# Shaping a nanobody against an NlpC/P60 protein

Our target is an NlpC/P60 family protein from Selenomonadales, or possibly one domain of it.

Target sequence: MPAISDLVGKPFLDDAMGPDSYCCWGLAVEVFRRFGVCLPDYRAACASVASGIAEKGGEWVRCGGEMPVPALMLFTTAGICDHVGVYLGSEKFIHAHEMGGVTVVPTNHIFWKKRIEGYYRPGWLP

Starting nanobody: QVQLQESGGGLVQAGGSLRLSCAASGSVSSKAAMGWYRQAPGKQREFVAISYLGRTNYAGSVKGRFTISRDNAKNTVYLQMNSLEPEDTAVYYCNVFQYLTEYWGQGTQVTVSA

A model of the two together, with the target as the first chain:
């Protein structure tokens, strides 16, 4: 696994793509890049990217079995996709959120586990 | 802090309509989720409808009969309830979610007679 600990603690900022601050999508792009995967620059708000992927209008493939590392995680509020994070394996994910910046969180966290919509991998890669 | 005040509940015959309102006081973000839940006697509180990020979602049991709408200028959310059935009888609660915090109203009683 590539080094990602330097990302932890960086602040959240809408539309930020790093290196000093991140929105949820900007963080996901940077984490995937460190794993050697270049994600598209959608140039859209985090919630718009999340809902676009969840509605299956893109090239992402929803994971059904054992989760790859990295995997994109989508989150909902009452069925509406609004947020993304990145699965790191070992029951942990990293995300950028306005209420805490960049943090690593367990997948069984009482607040976040209820909001996981699913796990996705880039479908344009072999 | 956010305070919520519901209104518009009451007694109605089956097949009738009611419109609930919920006015929010305090600072409410345009990105806040605003919605409705209900609790019938002896049952757990259940989701009814949400307005969030320019989208709406409904519980399957009310879809097509209930319509949520929102006026961000007034920080008010509405629930239009049509074709009411006795099973819709419950206390209806307004809910606002922002900044990882939920706010609840005191609830308004809706009673649908056969």
């Amino acid at each position: 696994m590539p080094a990602i600990s330097d990302l932890v603690g960086k602040p959240f900022l809408d539309d930020a793509m790093g290196p000093d601050s991140y929105c949820c999508w900007g963080l996901a792009v940077e984490v995937f890049r460190r794993f050697g995967v270049c994600l598209p620059d959608y140039r859209a708000a985090c919630a718009s990217v999340a809902s676009g992927i969840a509605e299956k209008g893109g090239e992402w493939v929803r994971c059904g079995g054992e989760m790859p590392v990295p995997a994109l995680m989508l989150f909902t509020t009452a069925g509406i996709c609004d947020h993304v994070g990145v699965y790191l394996g070992s029951e942990k994910f990293i995300h950028a959120h306005e209420m805490g910046g960049v943090t690593v969180v367990p997948t069984n966290h009482i607040f976040w586990k209820k909001r996981i919509e699913g796990y996705y991998r880039p479908g344009w890669l072999p | 802090q956010v305070q919520l005040q519901e209104s518009g509940g009451g007694l109605v015959q089956a097949g009738g309509s009611l419109r609930l309102s919920c006015a929010a006081s305090g600072s409410v973000s345009s990105k806040a989720a605003m919605g409705w839940y209900r609790q019938a006697p002896g049952k757990q509180r259940e989701f009814v409808a949400i307005s969030y990020l320019g989208r709406t979602n409904y519980a399957g049991s009310v879809k097509g009969r209930f319509t949520i709408s929102r006026d961000n200028a007034k920080n008010t959310v509405y629930l239009q309830m049509n074709s009411l059935e006795p099973e819709d009888t419950a206390v209806y609660y307004c809910n606002v979610f922002q900044y990882l915090t939920e706010y609840w109203g005191q609830g308004t009683q809706v009673t649908v007679s056969a």

The target site mixes acidic residues (Asp14, Glu55, Asp82, Glu98) with hydrophobic ones (Phe12, Ile80, Met99, Phe111, Trp112). Numbering runs sequentially along each chain, following no antibody scheme.

All structures and binding outcomes here are computed predictions, not measurements. Each round changes the parent sequence, the best design so far.

## Round 1

If I change binder Leu100 to Met, does binding go down?

Prediction: No, it goes up.

The starting nanobody has no reliable placement, whereas Met100, in CDR3, settles against target His97, Met99, Phe111 and Trp112. Its longer side chain may reach this largely aromatic patch more easily. We keep Met100.

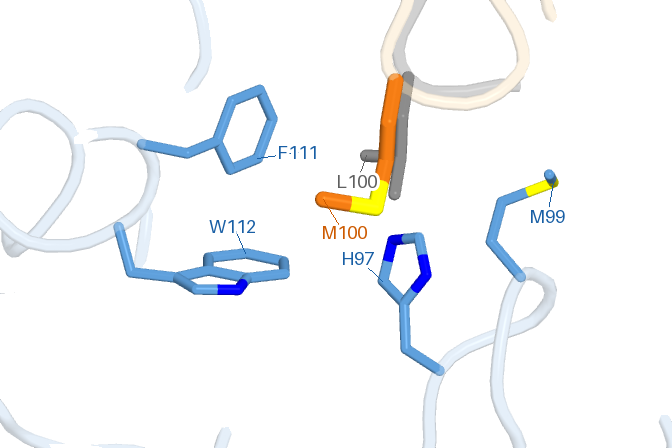
Leu100 to Met, with the old side chain gray, the new one orange, and target His97, Met99, Phe111 and Trp112 blue. Here and below, any dashes link polar atoms that lie close in one sampled model; the text counts only contacts that most of the models share.

## Round 2

Better, worse or tie: how would you tag binder Arg55 to Val?

Prediction: Far worse.

In CDR2, Arg55 forms a salt bridge with target Glu55, hydrogen-bonds to target Ser51 and leans on target Ile80. Short, nonpolar valine can make neither polar link, which probably explains why the placement becomes uncertain.

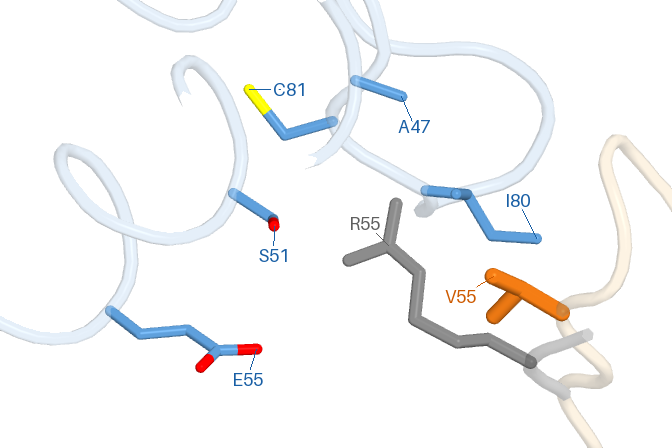
Arg55 to Val beside target Ser51, Glu55 and Ile80.

## Round 3

What's the likely effect of binder Tyr52 to Val, Asn57 to Ser and Tyr99 to Ala?

Prediction: Likely a large loss in binding.

The parent's Tyr52 and Asn57 hydrogen-bond to target Asp82 and the Ala78 backbone respectively, while Tyr99 meets target Met99. Shrinking all three may remove too much support, and no dependable complex emerges.

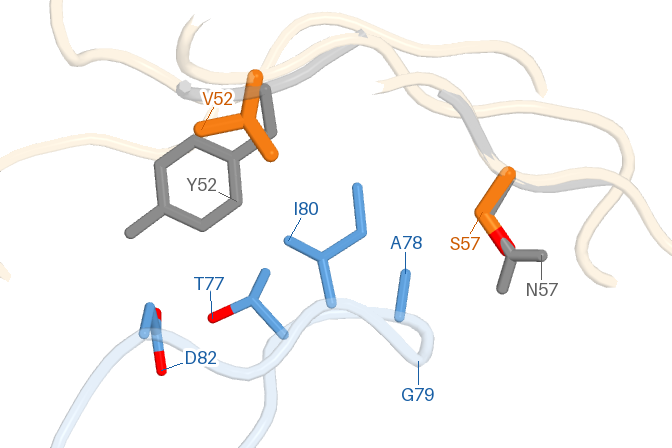
Tyr52 to Val and Asn57 to Ser, overlaid on the parent's pose near target Ala78, Ile80 and Asp82.

## Round 4

If I change only binder Tyr52 to Trp, does binding fall?

Prediction: Yes, sharply.

Tyrosine fits against target Thr77 and Ile80 while hydrogen-bonding to Asp82. Tryptophan is bulkier and lacks the hydroxyl, and either difference could explain its failure to dock convincingly.

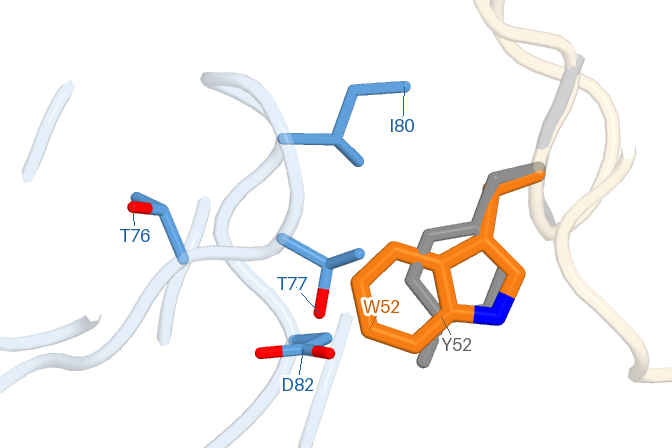
Tyr52 to Trp, overlaid on the parent's pose near target Thr77, Ile80 and Asp82.

## Round 5

Is binder Ser30 to Trp, with Tyr52 to Lys and Tyr99 to Gly, better, worse or a tie?

Prediction: Better.

Lys52 stays against target Ile80 and replaces the hydrogen bond to Asp82 with a salt bridge. Trp30 and Gly99 only graze target Ala47 and Met99 respectively. Elsewhere, binder Lys31 gains a salt bridge to target Glu98. Charge pairing plausibly helps, though no change is tested alone. All three enter the parent sequence.

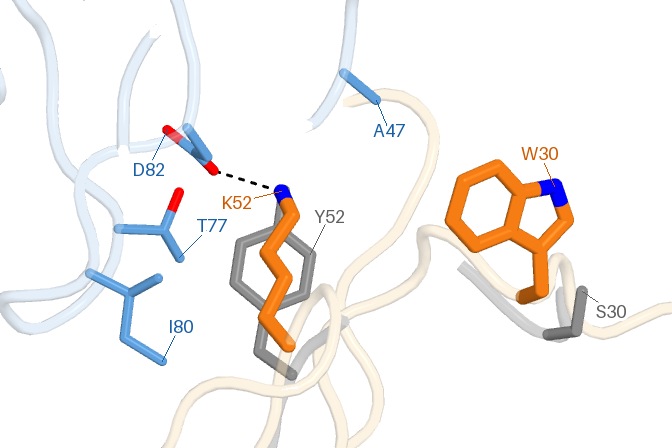
Tyr52 to Lys and Ser30 to Trp with target Ala47, Ile80 and Asp82.

## Round 6

What should we expect from binder Ser51 to Gly and Arg55 to Tyr?

Prediction: Likely much weaker binding.

Binder Ser51 merely brushes target Ile80, whereas Arg55 pairs with target Glu55. The variant finds no clear position. Losing the charge is a likely cause, although glycine could also loosen CDR2.

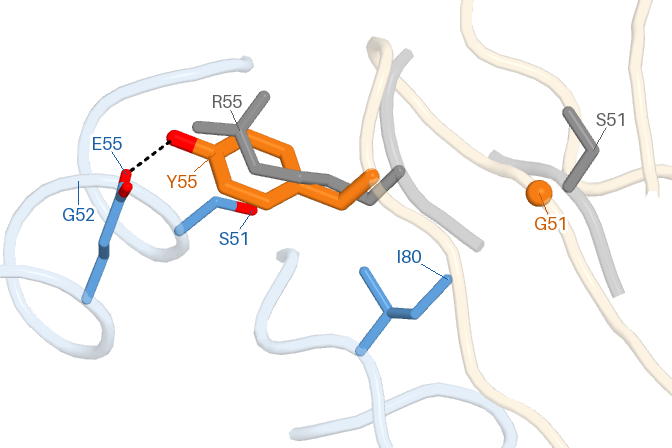
Arg55 to Tyr and Ser51 to Gly near target Ser51, Glu55 and Ile80.

## Round 7

If I introduce binder Lys31 to Arg and Phe97 to Leu, does binding go down?

Prediction: No, it rises substantially.

Arg31, in CDR1, keeps lysine's salt bridges to target Asp14 and Glu98 and adds packing against Phe12 and Glu98. Its broad, flat charged group may suit this acidic and aromatic corner. Leu97 retains target Phe111 but gives up Thr77. We cannot divide the credit, and both changes carry forward.

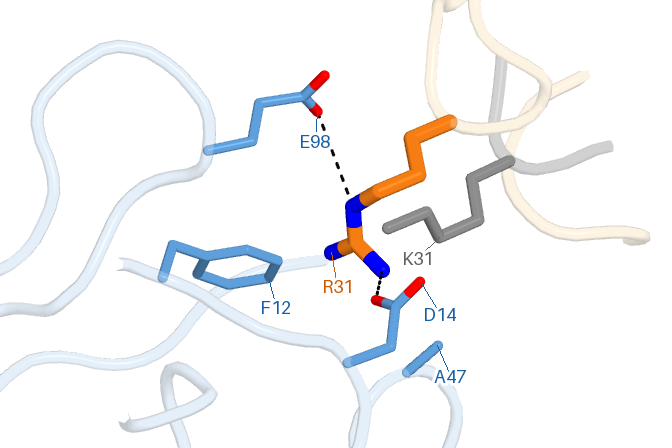
Lys31 to Arg among target Phe12, Asp14 and Glu98.

## Round 8

Better, worse or tie for binder Trp30 to Lys, Leu53 to Arg and Asn57 to Thr?

Prediction: Far worse.

Leu53 rests against target Ala47 and Asp82, and Asn57 bonds to the target's Ala78 backbone. The variant has no trustworthy placement, perhaps because arginine crowds the first spot or threonine cannot reach the second.

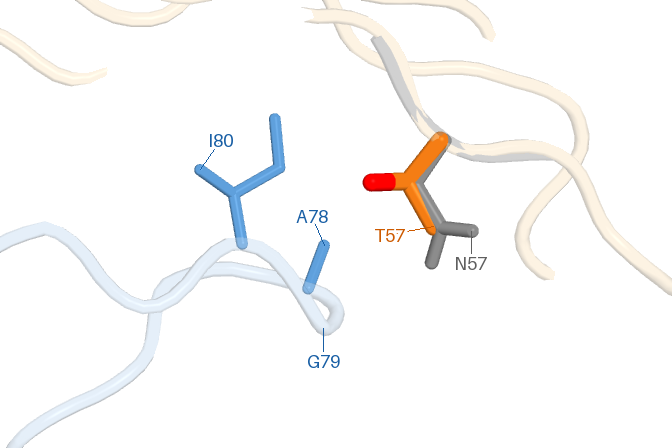
Asn57 to Thr, overlaid on the parent's pose near target Ala78, Gly79 and Ile80.

## Round 9

What's the likely effect of binder Arg31 to Tyr, Ala33 to Arg and Lys52 to Arg?

Prediction: Likely a steep loss in binding.

Tyrosine cannot reproduce the salt bridges to target Asp14 and Glu98, and the new arginines may be too large beside target Thr77 and Asp82. With no settled complex, we cannot tell which matters most.

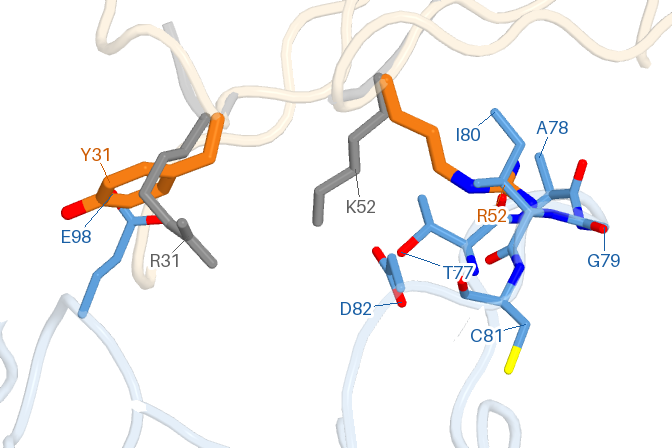
Arg31 to Tyr and Lys52 to Arg, overlaid on the parent's pose near target Thr77, Asp82 and Glu98.

## Round 10

So if I change binder Asn57 to Tyr, does binding drop?

Prediction: Yes, a long way.

Tyrosine lies against target Gly79 and Ile80, but the hydrogen bond to the Ala78 backbone disappears. Added packing apparently cannot replace a small, well-placed amide.

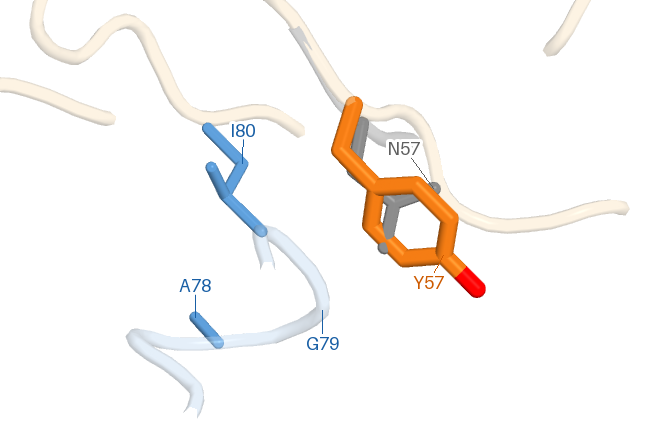
Asn57 to Tyr beside target Ala78, Gly79 and Ile80.

## Round 11

How would you tag binder Trp30 to Ser, Arg31 to Lys and Leu53 to Gly: better, worse or tie?

Prediction: Worse.

Lys31 still pairs with target Asp14 but loses Glu98 and Phe12. Gly53 abandons target Ala47 and Asp82, and Ser30 makes no lasting contact. The thinner interface probably explains the decline.

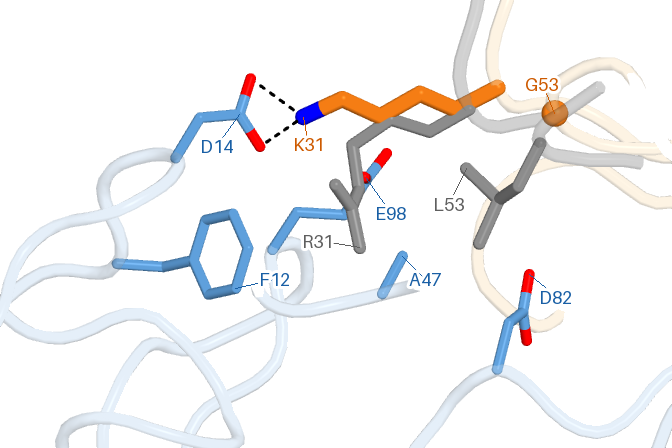
Arg31 to Lys and Leu53 to Gly with target Phe12, Asp14, Ala47, Asp82 and Glu98.

## Round 12

What is binder Met100 to Phe likely to do?

Prediction: Likely no real change in binding.

In the current parent sequence, Met100 contacts target Phe111 and Trp112. Phenylalanine keeps both and adds target His97 and Met99 without evident benefit, so either hydrophobic side chain seems sufficient. Met100 stays.

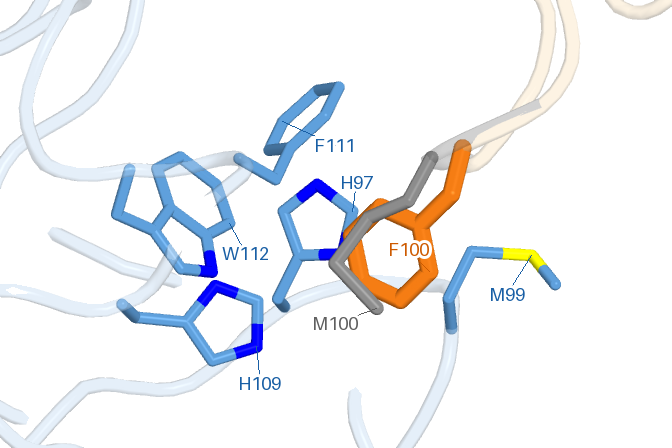
Met100 to Phe against target His97, Met99, Phe111 and Trp112.

## Round 13

If I introduce binder Gly54 to Asp, Met100 to Leu and Glu102 to Gln, does binding go down?

Prediction: Yes, it drops heavily.

Leu100 still meets target Phe111 and Trp112, Asp54 makes no consistent contact, and Gln102 skims target Arg115. In CDR2, Ile50, Leu53 and Arg55 each lose some packing, while Lys52 gains a hydrogen bond to target Thr77. These shifts do not clearly explain so large a decline.

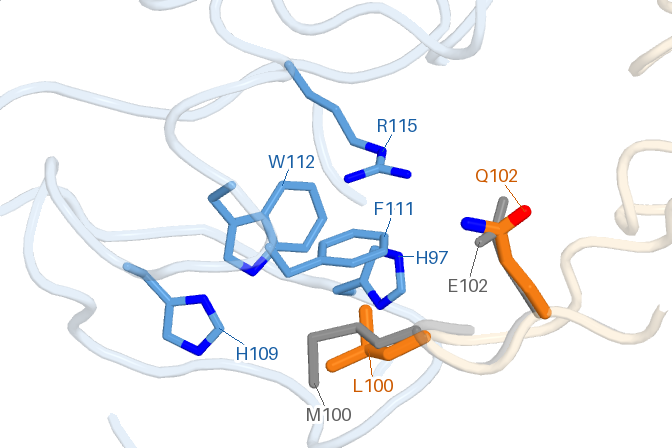
Met100 to Leu and Glu102 to Gln near target Phe111, Trp112 and Arg115.

## Round 14

Better, worse or tie for binder Trp30 to Arg, Ala33 to Trp and Arg55 to His?

Prediction: Far worse.

Histidine, shorter and mostly neutral, is unlikely to preserve the salt bridge to target Glu55, and Trp33 may crowd target Thr77. No convincing arrangement emerges.

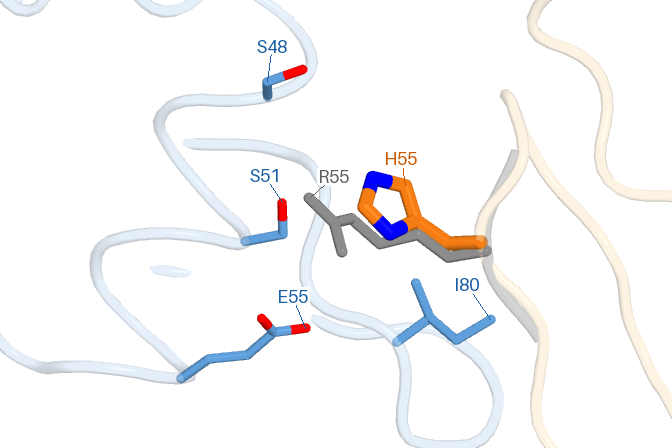
Arg55 to His beside target Ser51, Glu55 and Ile80.

## Round 15

What's the likely effect of binder Ile50 to Pro, Leu53 to Ile and Leu97 to Met?

Prediction: Likely a major loss in binding.

Ile50 covers target Thr77, Ala78 and Ile80, Leu53 meets target Ala47 and Asp82, and Leu97 meets target Phe111. The variant cannot be placed reliably. Proline may distort the backbone, though the milder changes could contribute.

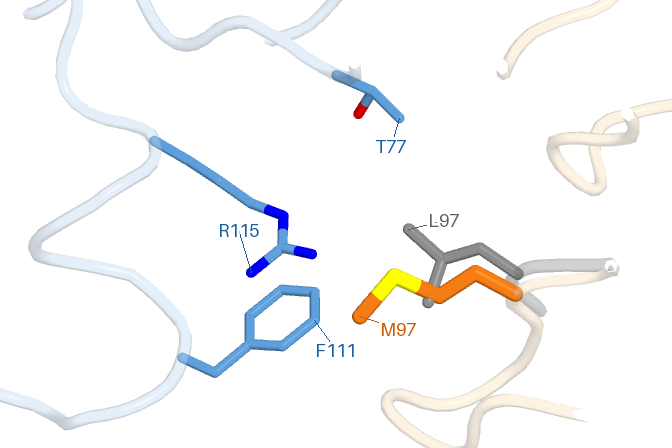
Leu97 to Met, overlaid on the parent's pose near target Thr77, Phe111 and Arg115.

## Round 16

If I change binder Arg31 to His, Ile50 to Asn and Arg55 to Gln, does binding weaken?

Prediction: Yes, greatly.

The arginines supply salt bridges to target Asp14, Glu98 and Glu55, and Ile50 offers a nonpolar surface to target Ile80. Removing these together probably explains why the docking becomes uncertain.

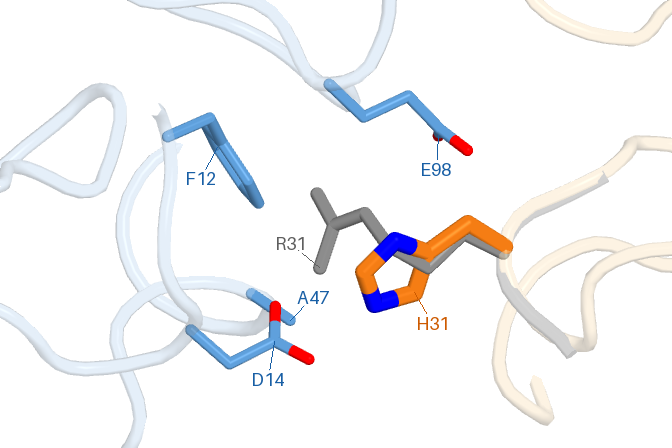
Arg31 to His, overlaid on the parent's pose near target Phe12, Asp14 and Glu98.

## What does this target want?

The best design comes from round 7 and is predicted to bind far better than the start. It carries Ser30 to Trp, Lys31 to Arg, Tyr52 to Lys, Phe97 to Leu, Tyr99 to Gly and Leu100 to Met.

Final nanobody: QVQLQESGGGLVQAGGSLRLSCAASGSVSWRAAMGWYRQAPGKQREFVAISKLGRTNYAGSVKGRFTISRDNAKNTVYLQMNSLEPEDTAVYYCNVLQGMTEYWGQGTQVTVSA

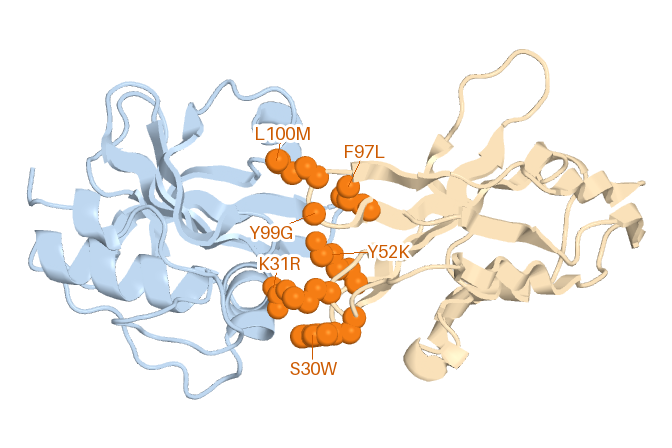
The final complex, with the target pale blue, the binder pale orange and side chains that differ from the start as orange spheres.

The predictions favor positive side chains facing the target's acids: binder Arg31 at Asp14 and Glu98, Lys52 at Asp82, and Arg55 at Glu55. They also favor a small amide, binder Asn57, bonded to the target's Ala78 backbone.

Hydrophobic packing completes the modelled interface. Binder Phe47 and Ile50 gather around target Ala78, Leu53 meets target Ala47, and Leu97 meets target Phe111. At binder position 100, methionine or phenylalanine suits target Phe111 and Trp112 better than leucine appears to.

The predictions argue against removing either arginine's charge, or placing tryptophan at binder position 52 or tyrosine at 57. More tentatively, since these changes appear only in combinations, they discourage bulk at 33 and proline or a polar side chain at 50.